User: The target is a GNAT family N-acetyltransferase from Staphylococcus.

Target sequence: MRKLTVKDMLWIESIAKIQEYYIEKRETHYNATHLSIGLRQDMIIQRLKHSNDIILIELSEDTQRLISFIWGHFEAVQEKVITEMIYTDPHFRGLGHAKRLKIALENWAIEMGAKSIEGMVDATNDAMIELNKANGYAISHVKMRKDLR

Starting nanobody: QVQLQESGGGLVQAGGSLRLSCAASGHTFSIGAEGWFRQAPGKEREFVGAIFLASGYTSYADSVKDRFTISRDNAKNTVYLEMNNLKPEDTAVYYCAAVYARLLSSGSFSMTLYWGQGTQVTVSS

The predicted pose of the binder on its target:
Amino acid sequence: MRKLTVKDMLWIESIAKIQEYYIEKRETHYNATHLSIGLRQDMIIQRLKHSNDIILIELSEDTQRLISFIWGHFEAVQEKVITEMIYTDPHFRGLGHAKRLKIALENWAIEMGAKSIEGMVDATNDAMIELNKANGYAISHVKMRKDLR
Amino acid sequence: QVQLQESGGGLVQAGGSLRLSCAASGHTFSIGAEGWFRQAPGKEREFVGAIFLASGYTSYADSVKDRFTISRDNAKNTVYLEMNNLKPEDTAVYYCAAVYARLLSSGSFSMTLYWGQGTQVTVSS
Repeated sequence: MRKLTVKDMLWIESIAKIQEYYIEKRETHYNATHLSIGLRQDMIIQRLKHSNDIILIELSEDTQRLISFIWGHFEAVQEKVITEMIYTDPHFRGLGHAKRLKIALENWAIEMGAKSIEGMVDATNDAMIELNKANGYAISHVKMRKDLR
Repeated sequence: QVQLQESGGGLVQAGGSLRLSCAASGHTFSIGAEGWFRQAPGKEREFVGAIFLASGYTSYADSVKDRFTISRDNAKNTVYLEMNNLKPEDTAVYYCAAVYARLLSSGSFSMTLYWGQGTQVTVSS
């Protein structure tokens, strides 16, 4: 586990792709393109340079693969950390990556002076919901959607 | 209102070099891409290359890769296109183009595309 920096160009690109493809799957009329991936890389770089953000990564033993990451943002006005995204490569799920990353983010949140930590979880991601409950999270809100198209 | 102003176009002999400039005004965006398109007579406008504002990553069309270089002066809000080993087929009107982005609460981008007026580049045999 290590902290991502603006020098980690390969991993920033990987994270940008992961986030863009996730949004593409979930948002009608949104397509991940070379342009939108590049804009996502720019946004990640700006957040690492100029915002209260942390991205923690776990790489494979040979350091050639991004296995998992967590991205947190400290919101100073409300004194909370927002988990922007957590990801584990499907081939490496169930091996404790997400648990380790969430613990490290919580420690960072305490260091920043946060009073709470929150994040969105897909309603179908039972594993993450159970992990969060086991770690003292409570459901605060649910997002309901009705397609009118 | 964002405005893009190109300069540096002109006539040059084949094998020569030319540098185009595009000054951007009316914005203070931190997320975006700036670059160049070109349009030869009777042809569609085609992508030439672009640079991303924060990362400095560049992308080029295959036809100009290795011959053209894009750079940016952040203090002047100016993007440059350095064209080397020019060929007659590079003759076109070159347009500065920019996309500036705002992050929405959904995590998607709202993007706005801006165009310059164009500058003529003519490469003689």

Reply: The structures discussed here are models, and every effect on binding is computed from them rather than measured.

User: What does V99F do?

Reply: Predicted affinity is lower. The binder's Val99, in CDR3 (numbering runs sequentially along each chain), rests against Leu35 on a target helix. With phenylalanine there, the model finds no reliable binding position. The ring may be too big for a space that suits valine. The starting design remains the current lead.

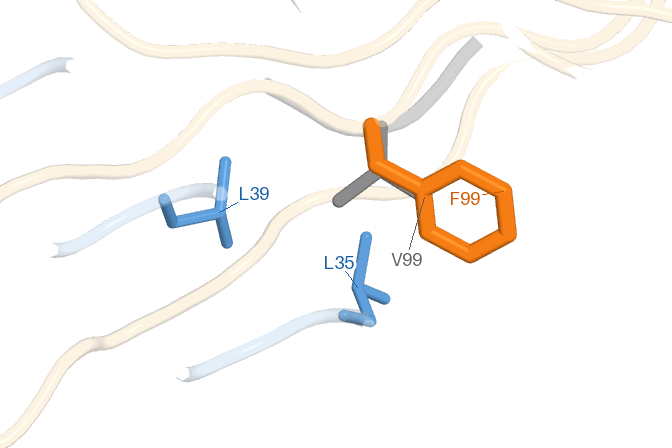
V99F near the target's Leu35 and Leu39, with the old side chain in gray, the new one in orange and target residues in blue. Here and below, any dashes link polar atoms that lie close in one sampled model; the text goes by what most predictions agree on, which may be fewer bonds.

User: How about S30Q, in CDR1?

Reply: Predicted binding is essentially unchanged. The binder's Ser30 lies against the target's Gln46 and hydrogen-bonds to it through the backbone, whereas glutamine only grazes that residue. Losing this contact seems to cost little. The current lead keeps Ser30.

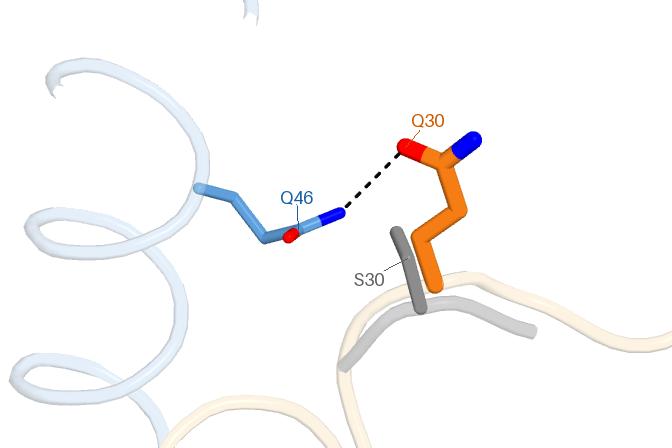
S30Q beside the target's Gln46.

User: And S55G, in CDR2?

Reply: This swap is disfavored by the calculation. The binder's Ser55 hydrogen-bonds to the target's Asp42 through both its backbone and its hydroxyl, a good partner for a carboxylate. Glycine removes the hydroxyl and may loosen the loop, and the candidate has no dependable placement on the target. Serine stays.

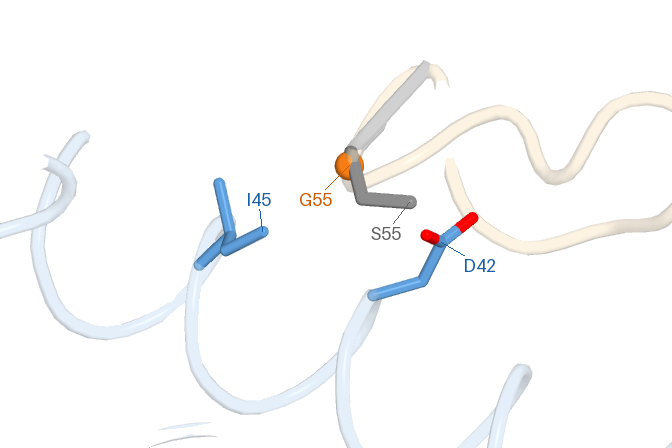
S55G laid onto the earlier design's pose, near the target's Asp42 and Ile45.

User: What happens with F109L?

Reply: Predicted affinity is higher, so this candidate becomes the current lead. In CDR3, the binder's Phe109 packs against the target's Leu39 and Arg40, and leucine keeps the same partners. The contacts alone don't explain the gain, though a smaller, branched hydrophobic side chain may fit this helical surface more easily than a flat ring.

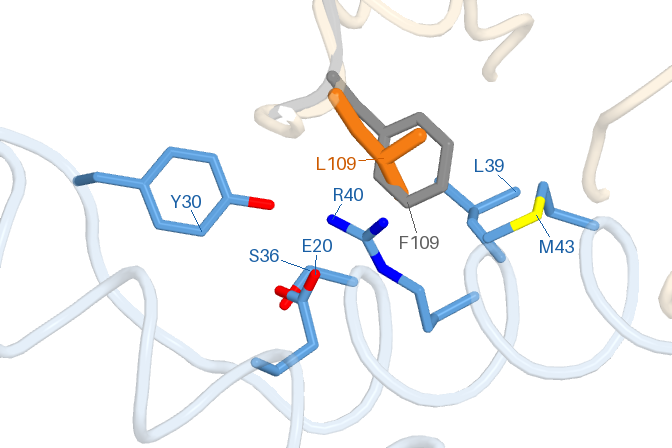
F109L among the target's Glu20, Tyr30, Ser36, Leu39, Arg40 and Met43.

User: What does the calculation make of A54I?

Reply: Predicted binding is reduced. The binder's Ala54, in CDR2, makes a backbone hydrogen bond to the target's Asp42 and sits against Asp42 and Gln46. With isoleucine, no trustworthy arrangement of the complex emerges. Its bulk may be hard to accommodate in this version of the loop, and the swap is not kept.

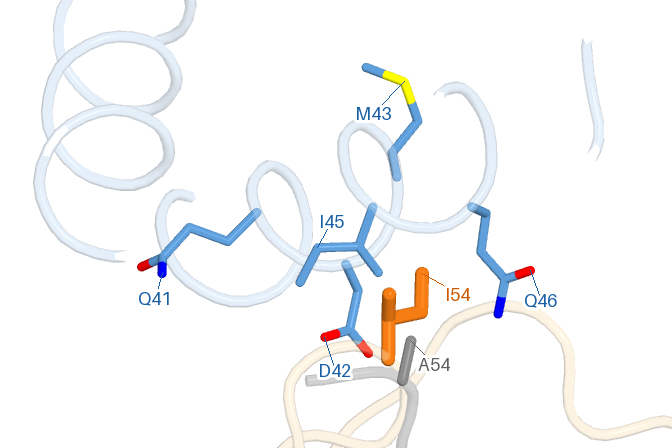
A54I laid onto the earlier design's pose, near the target's Asp42, Ile45 and Gln46.

User: What about S55G now that the binder has Leu109?

Reply: Predicted affinity is far lower than for the current lead. Again the hydroxyl that bonds to the target's Asp42 is gone, and again the model cannot place the binder with confidence. The change in CDR3 does not appear to compensate, so Ser55 remains.

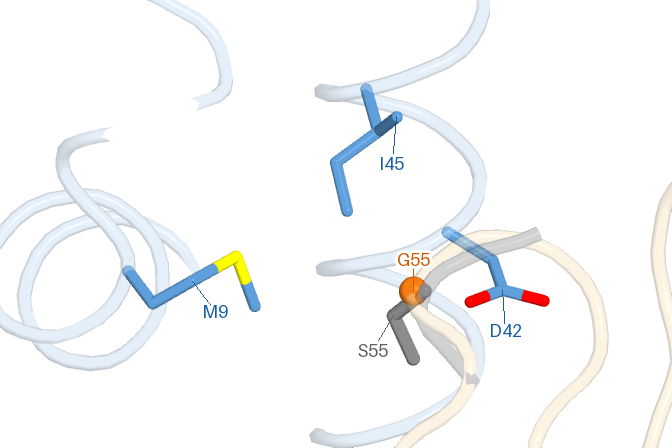
S55G laid onto the earlier design's pose, beside the target's Met9, Asp42 and Ile45.

User: And S55K?

Reply: The calculation strongly disfavors it. A positive charge near the target's Asp42 might sound attractive, but serine's hydrogen bonds give way to a complex with no settled geometry. Lysine is probably too long and flexible to replace a short hydroxyl held close to the backbone. The current lead stands.

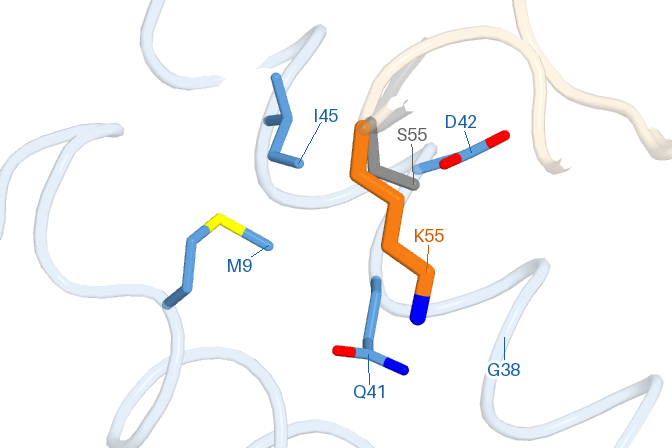
S55K near the target's Gln41, Asp42 and Ile45.

User: How does L53M fare?

Reply: Predicted binding is improved, and Met53 is carried forward. This CDR2 position of the binder hydrogen-bonds to the target's Asp42 through its backbone, with either leucine or methionine. No new contact accounts for the result. The unbranched side chain might simply let the loop sit more comfortably.

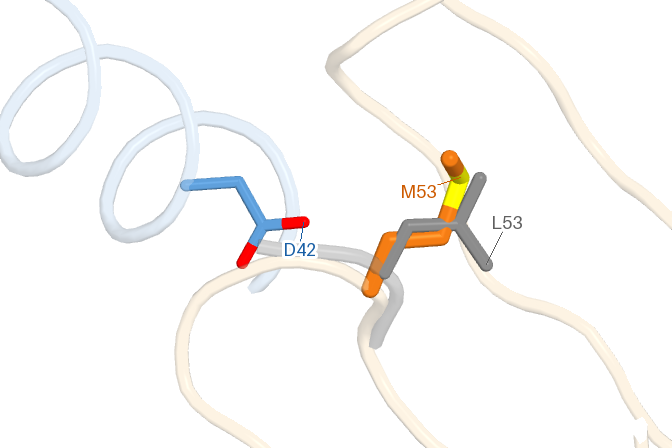
L53M beside the target's Asp42.

User: What comes of G32A?

Reply: It is favored by the calculation and joins the current lead. Position 32, in the binder's CDR1, only brushes the target's Leu39 and Asp42 before and after, but contacts shift elsewhere. In the binder's framework, Phe37 now meets the target's Leu35, and Phe47 meets His34 and Leu35. Meanwhile the binder's Ser30 loses its backbone bond to Gln46, and its Ile31 leaves Leu39 and Met43.

Alanine restricts the backbone more than glycine does, so it may reshape CDR1 and let the nanobody settle with its framework rings against the target.

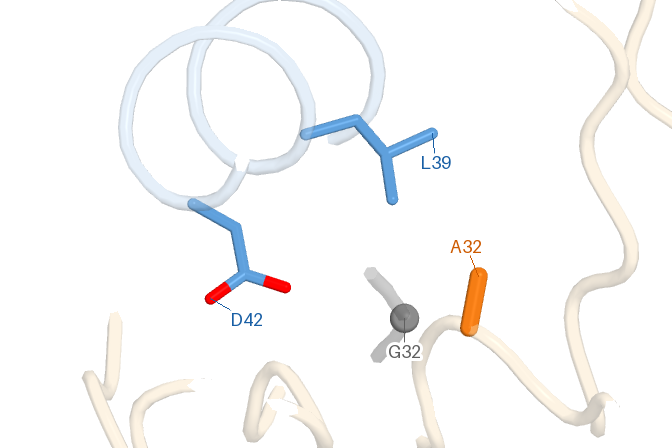
G32A near the target's Leu39 and Asp42.

User: What is the result for S59A?

Reply: The calculation shows no real difference. The binder's Ser59, in CDR2, has only a glancing contact with the target's His34, and alanine has no lasting contact at all. This hydroxyl seems to contribute little, and the current lead is left as it is.

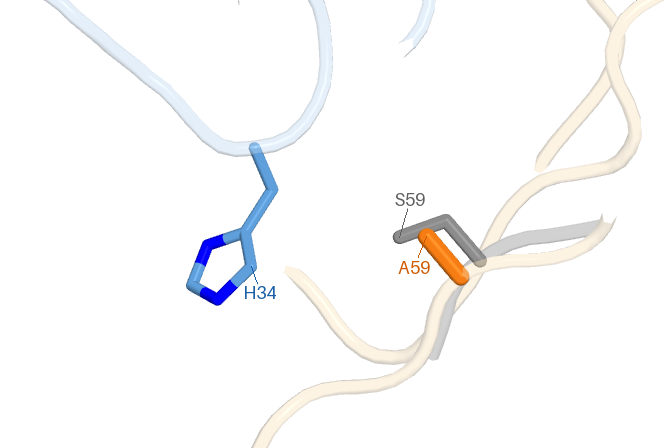
S59A near the target's His34.

User: And G107Y, in CDR3?

Reply: Predicted affinity stays about level. The binder's Gly107 makes a backbone hydrogen bond to the target's Arg40. Tyrosine preserves it and adds packing against the target's Ile23. There appears to be room for a ring, but filling it brings no clear benefit, so Gly107 is retained.

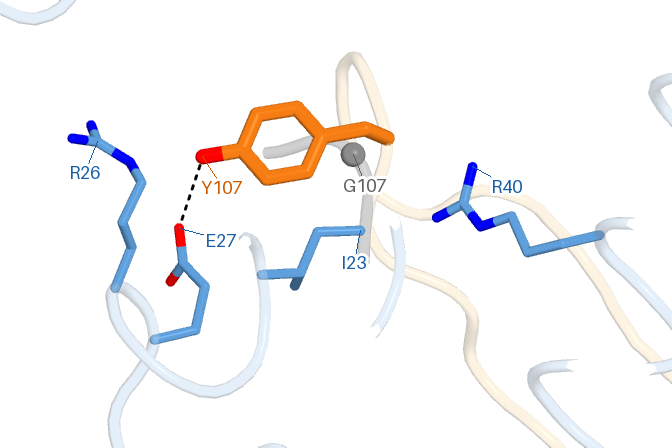
G107Y among the target's Ile23, Arg26, Glu27 and Arg40.

User: What does F52M change?

Reply: Predicted binding is about the same. The binder's Phe52, in CDR2, covers the target's Leu35, Gly38, Leu39 and Asp42, and methionine keeps all but Leu35. The binder's Phe37 and Phe47 also lose Leu35, while its Leu109 gains the target's Met43. A flexible hydrophobic chain can apparently stand in for the ring, perhaps because the changes offset each other. The current lead keeps Phe52.

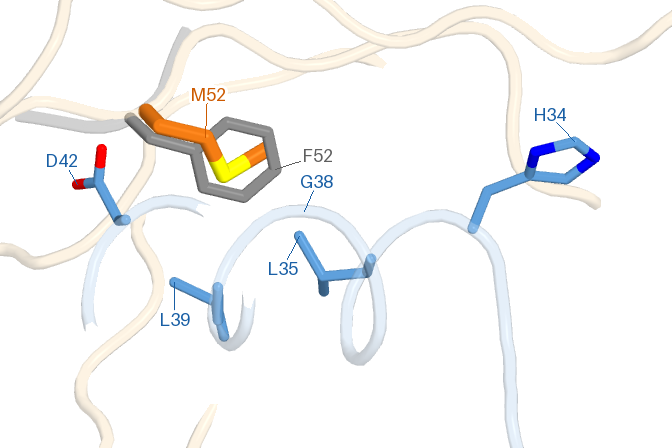
F52M against the target's His34, Leu35, Gly38, Leu39 and Asp42.

User: How does A54I do with Met53 and Ala32 in place?

Reply: This time predicted affinity is higher, and the candidate becomes the current lead. In this background, the binder's Ala54 makes backbone hydrogen bonds to the target's Asp42 and Gln46 and packs on Gln46. Isoleucine gives up the bond to Gln46, keeps the one to Asp42, and lies against both residues. Elsewhere, the binder's Tyr57 gains a hydrogen bond to the target's Glu13, and its Leu109 reaches Met43.

The same swap was disfavored earlier, so its effect seems to depend on its surroundings. Met53, Ala32 or both may have made room for it, but these candidates don't tell us which.

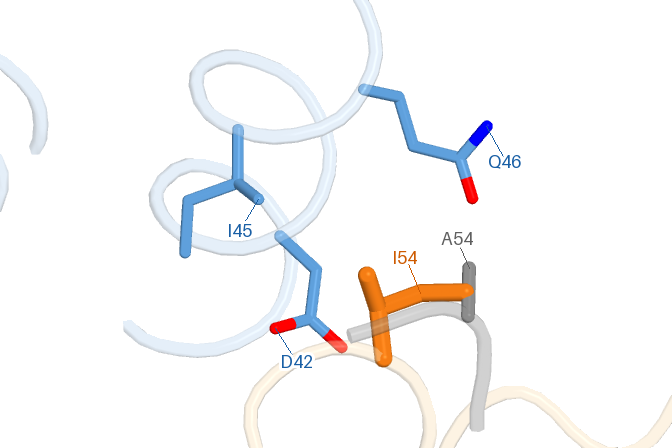
A54I beside the target's Asp42, Ile45 and Gln46.

User: What about L104G?

Reply: It leaves predicted binding practically unchanged. Although it belongs to CDR3, the binder's position 104 makes no persistent contact with the target as leucine or glycine, so the interface probably has little use for this side chain. The swap is not adopted.

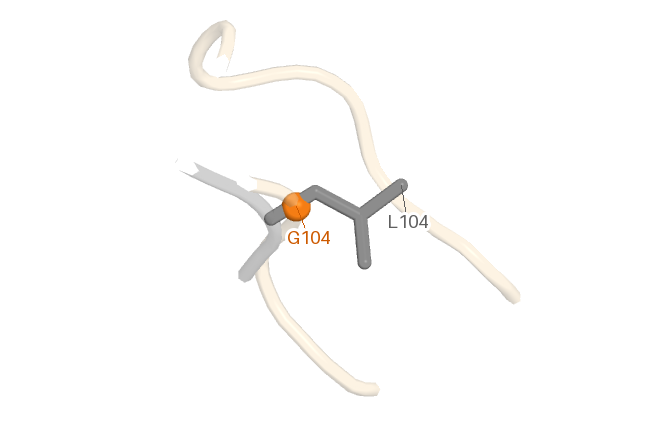
L104G, with no target residue close enough to be drawn.

User: And E34M?

Reply: The calculation is indifferent to it. Neither glutamate nor methionine at position 34 of the binder's CDR1 stays in touch with the target, which probably explains why removing the charge matters so little. The current lead keeps Glu34.

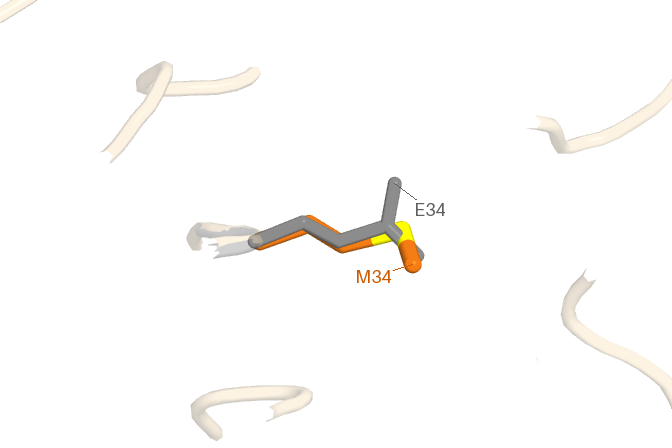
E34M, with no target residue near enough to be shown.

User: How does S55N turn out?

Reply: Predicted binding is reduced. Asparagine still hydrogen-bonds to the target's Asp42 through its side chain and adds packing on Ile45, but the backbone bond that the binder's Ser55 makes to Asp42 is lost. Together with glycine and lysine, this suggests that the site needs a small polar residue able to engage the carboxylate with side chain and backbone at once. Serine stays.

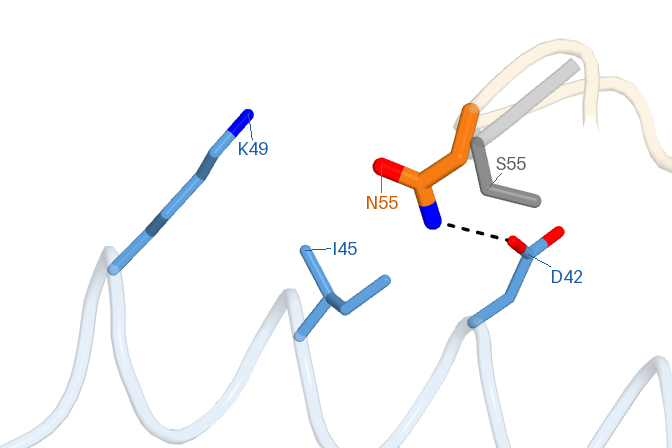
S55N near the target's Asp42, Ile45 and Lys49.

User: What does V99F do in the current lead?

Reply: Predicted affinity is much lower. Phenylalanine packs on the target's Leu35, as valine does, but the binder's Met111 loses its contact with the target's Ser36. The ring may crowd its neighbors and disturb the fit of CDR3, which would also account for the earlier result here. Val99 is kept.

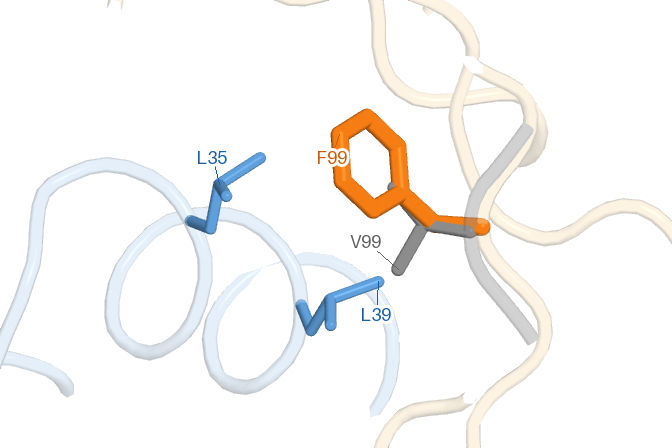
V99F beside the target's Leu35 and Leu39.

User: And G107W?

Reply: Predicted binding hardly moves. Tryptophan keeps glycine's backbone bond to the target's Arg40, packs against Gln19, Tyr22, Ile23 and Met85, and hydrogen-bonds to the backbone of Glu84. The binder's Leu113 also gains the target's Leu35. However, the binder's Ser108 comes away from the target's Tyr30, and its Leu109 loses both a backbone bond to Tyr30 and packing on Arg40. The gains and losses may cancel, and the current lead keeps Gly107.

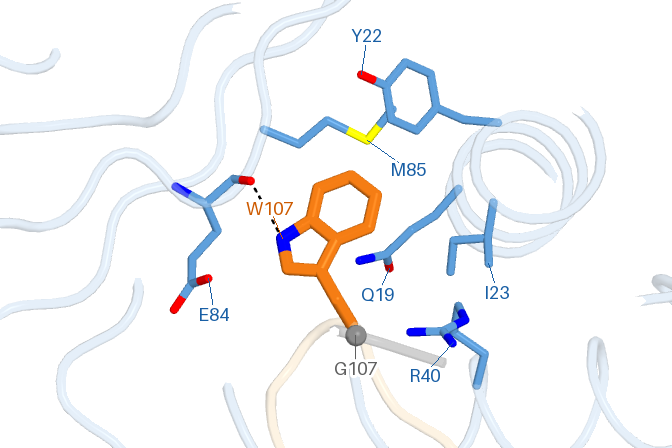
G107W among the target's Gln19, Tyr22, Ile23, Arg40, Glu84 and Met85.

User: Which design comes out best overall?

Reply: The one carrying G32A, L53M, A54I and F109L. Its predicted affinity is far higher than that of the starting nanobody, and its interface is modeled with confidence.

Final sequence: QVQLQESGGGLVQAGGSLRLSCAASGHTFSIAAEGWFRQAPGKEREFVGAIFMISGYTSYADSVKDRFTISRDNAKNTVYLEMNNLKPEDTAVYYCAAVYARLLSSGSLSMTLYWGQGTQVTVSS

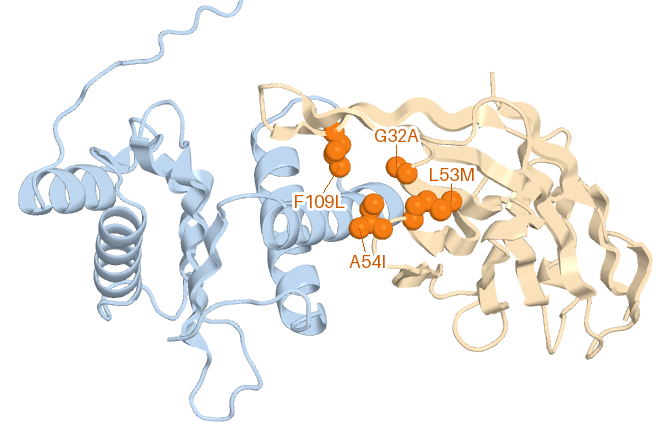
The whole final complex, with the target in pale blue, the binder in pale orange and the side chains that differ from the start as orange spheres.

User: So what does this target want from a binder?

Reply: The predictions favor hydrophobic cover for the helical surface around the target's Leu35, Leu39 and Met43. The binder supplies it with Phe52, Val99, Ala101, Leu103, Leu109 and Met111, along with the framework's Phe37 and Phe47. Fit seems to matter more than size: valine is preferred to phenylalanine at 99, leucine is preferred to it at 109, and methionine does about as well at 52.

They also favor a close polar grip on the target's Asp42, made by the backbone of binder residues 53 to 55 and the hydroxyl of Ser55. Methionine is preferred at 53, and alanine over glycine at 32, while isoleucine at 54 is favored only with those two present. Around this core, the binder's Tyr57 bonds to the target's Glu13, and the backbones of its Gly107 and Leu109 bond to Arg40 and Tyr30, respectively.

The calculation argues against replacing the binder's Ser55 with glycine, lysine or asparagine, and against phenylalanine at 99. It finds little to gain from the swaps tried at 30, 34, 59 and 104, or from a large ring at 107, where extra contacts leave predicted affinity about where it was.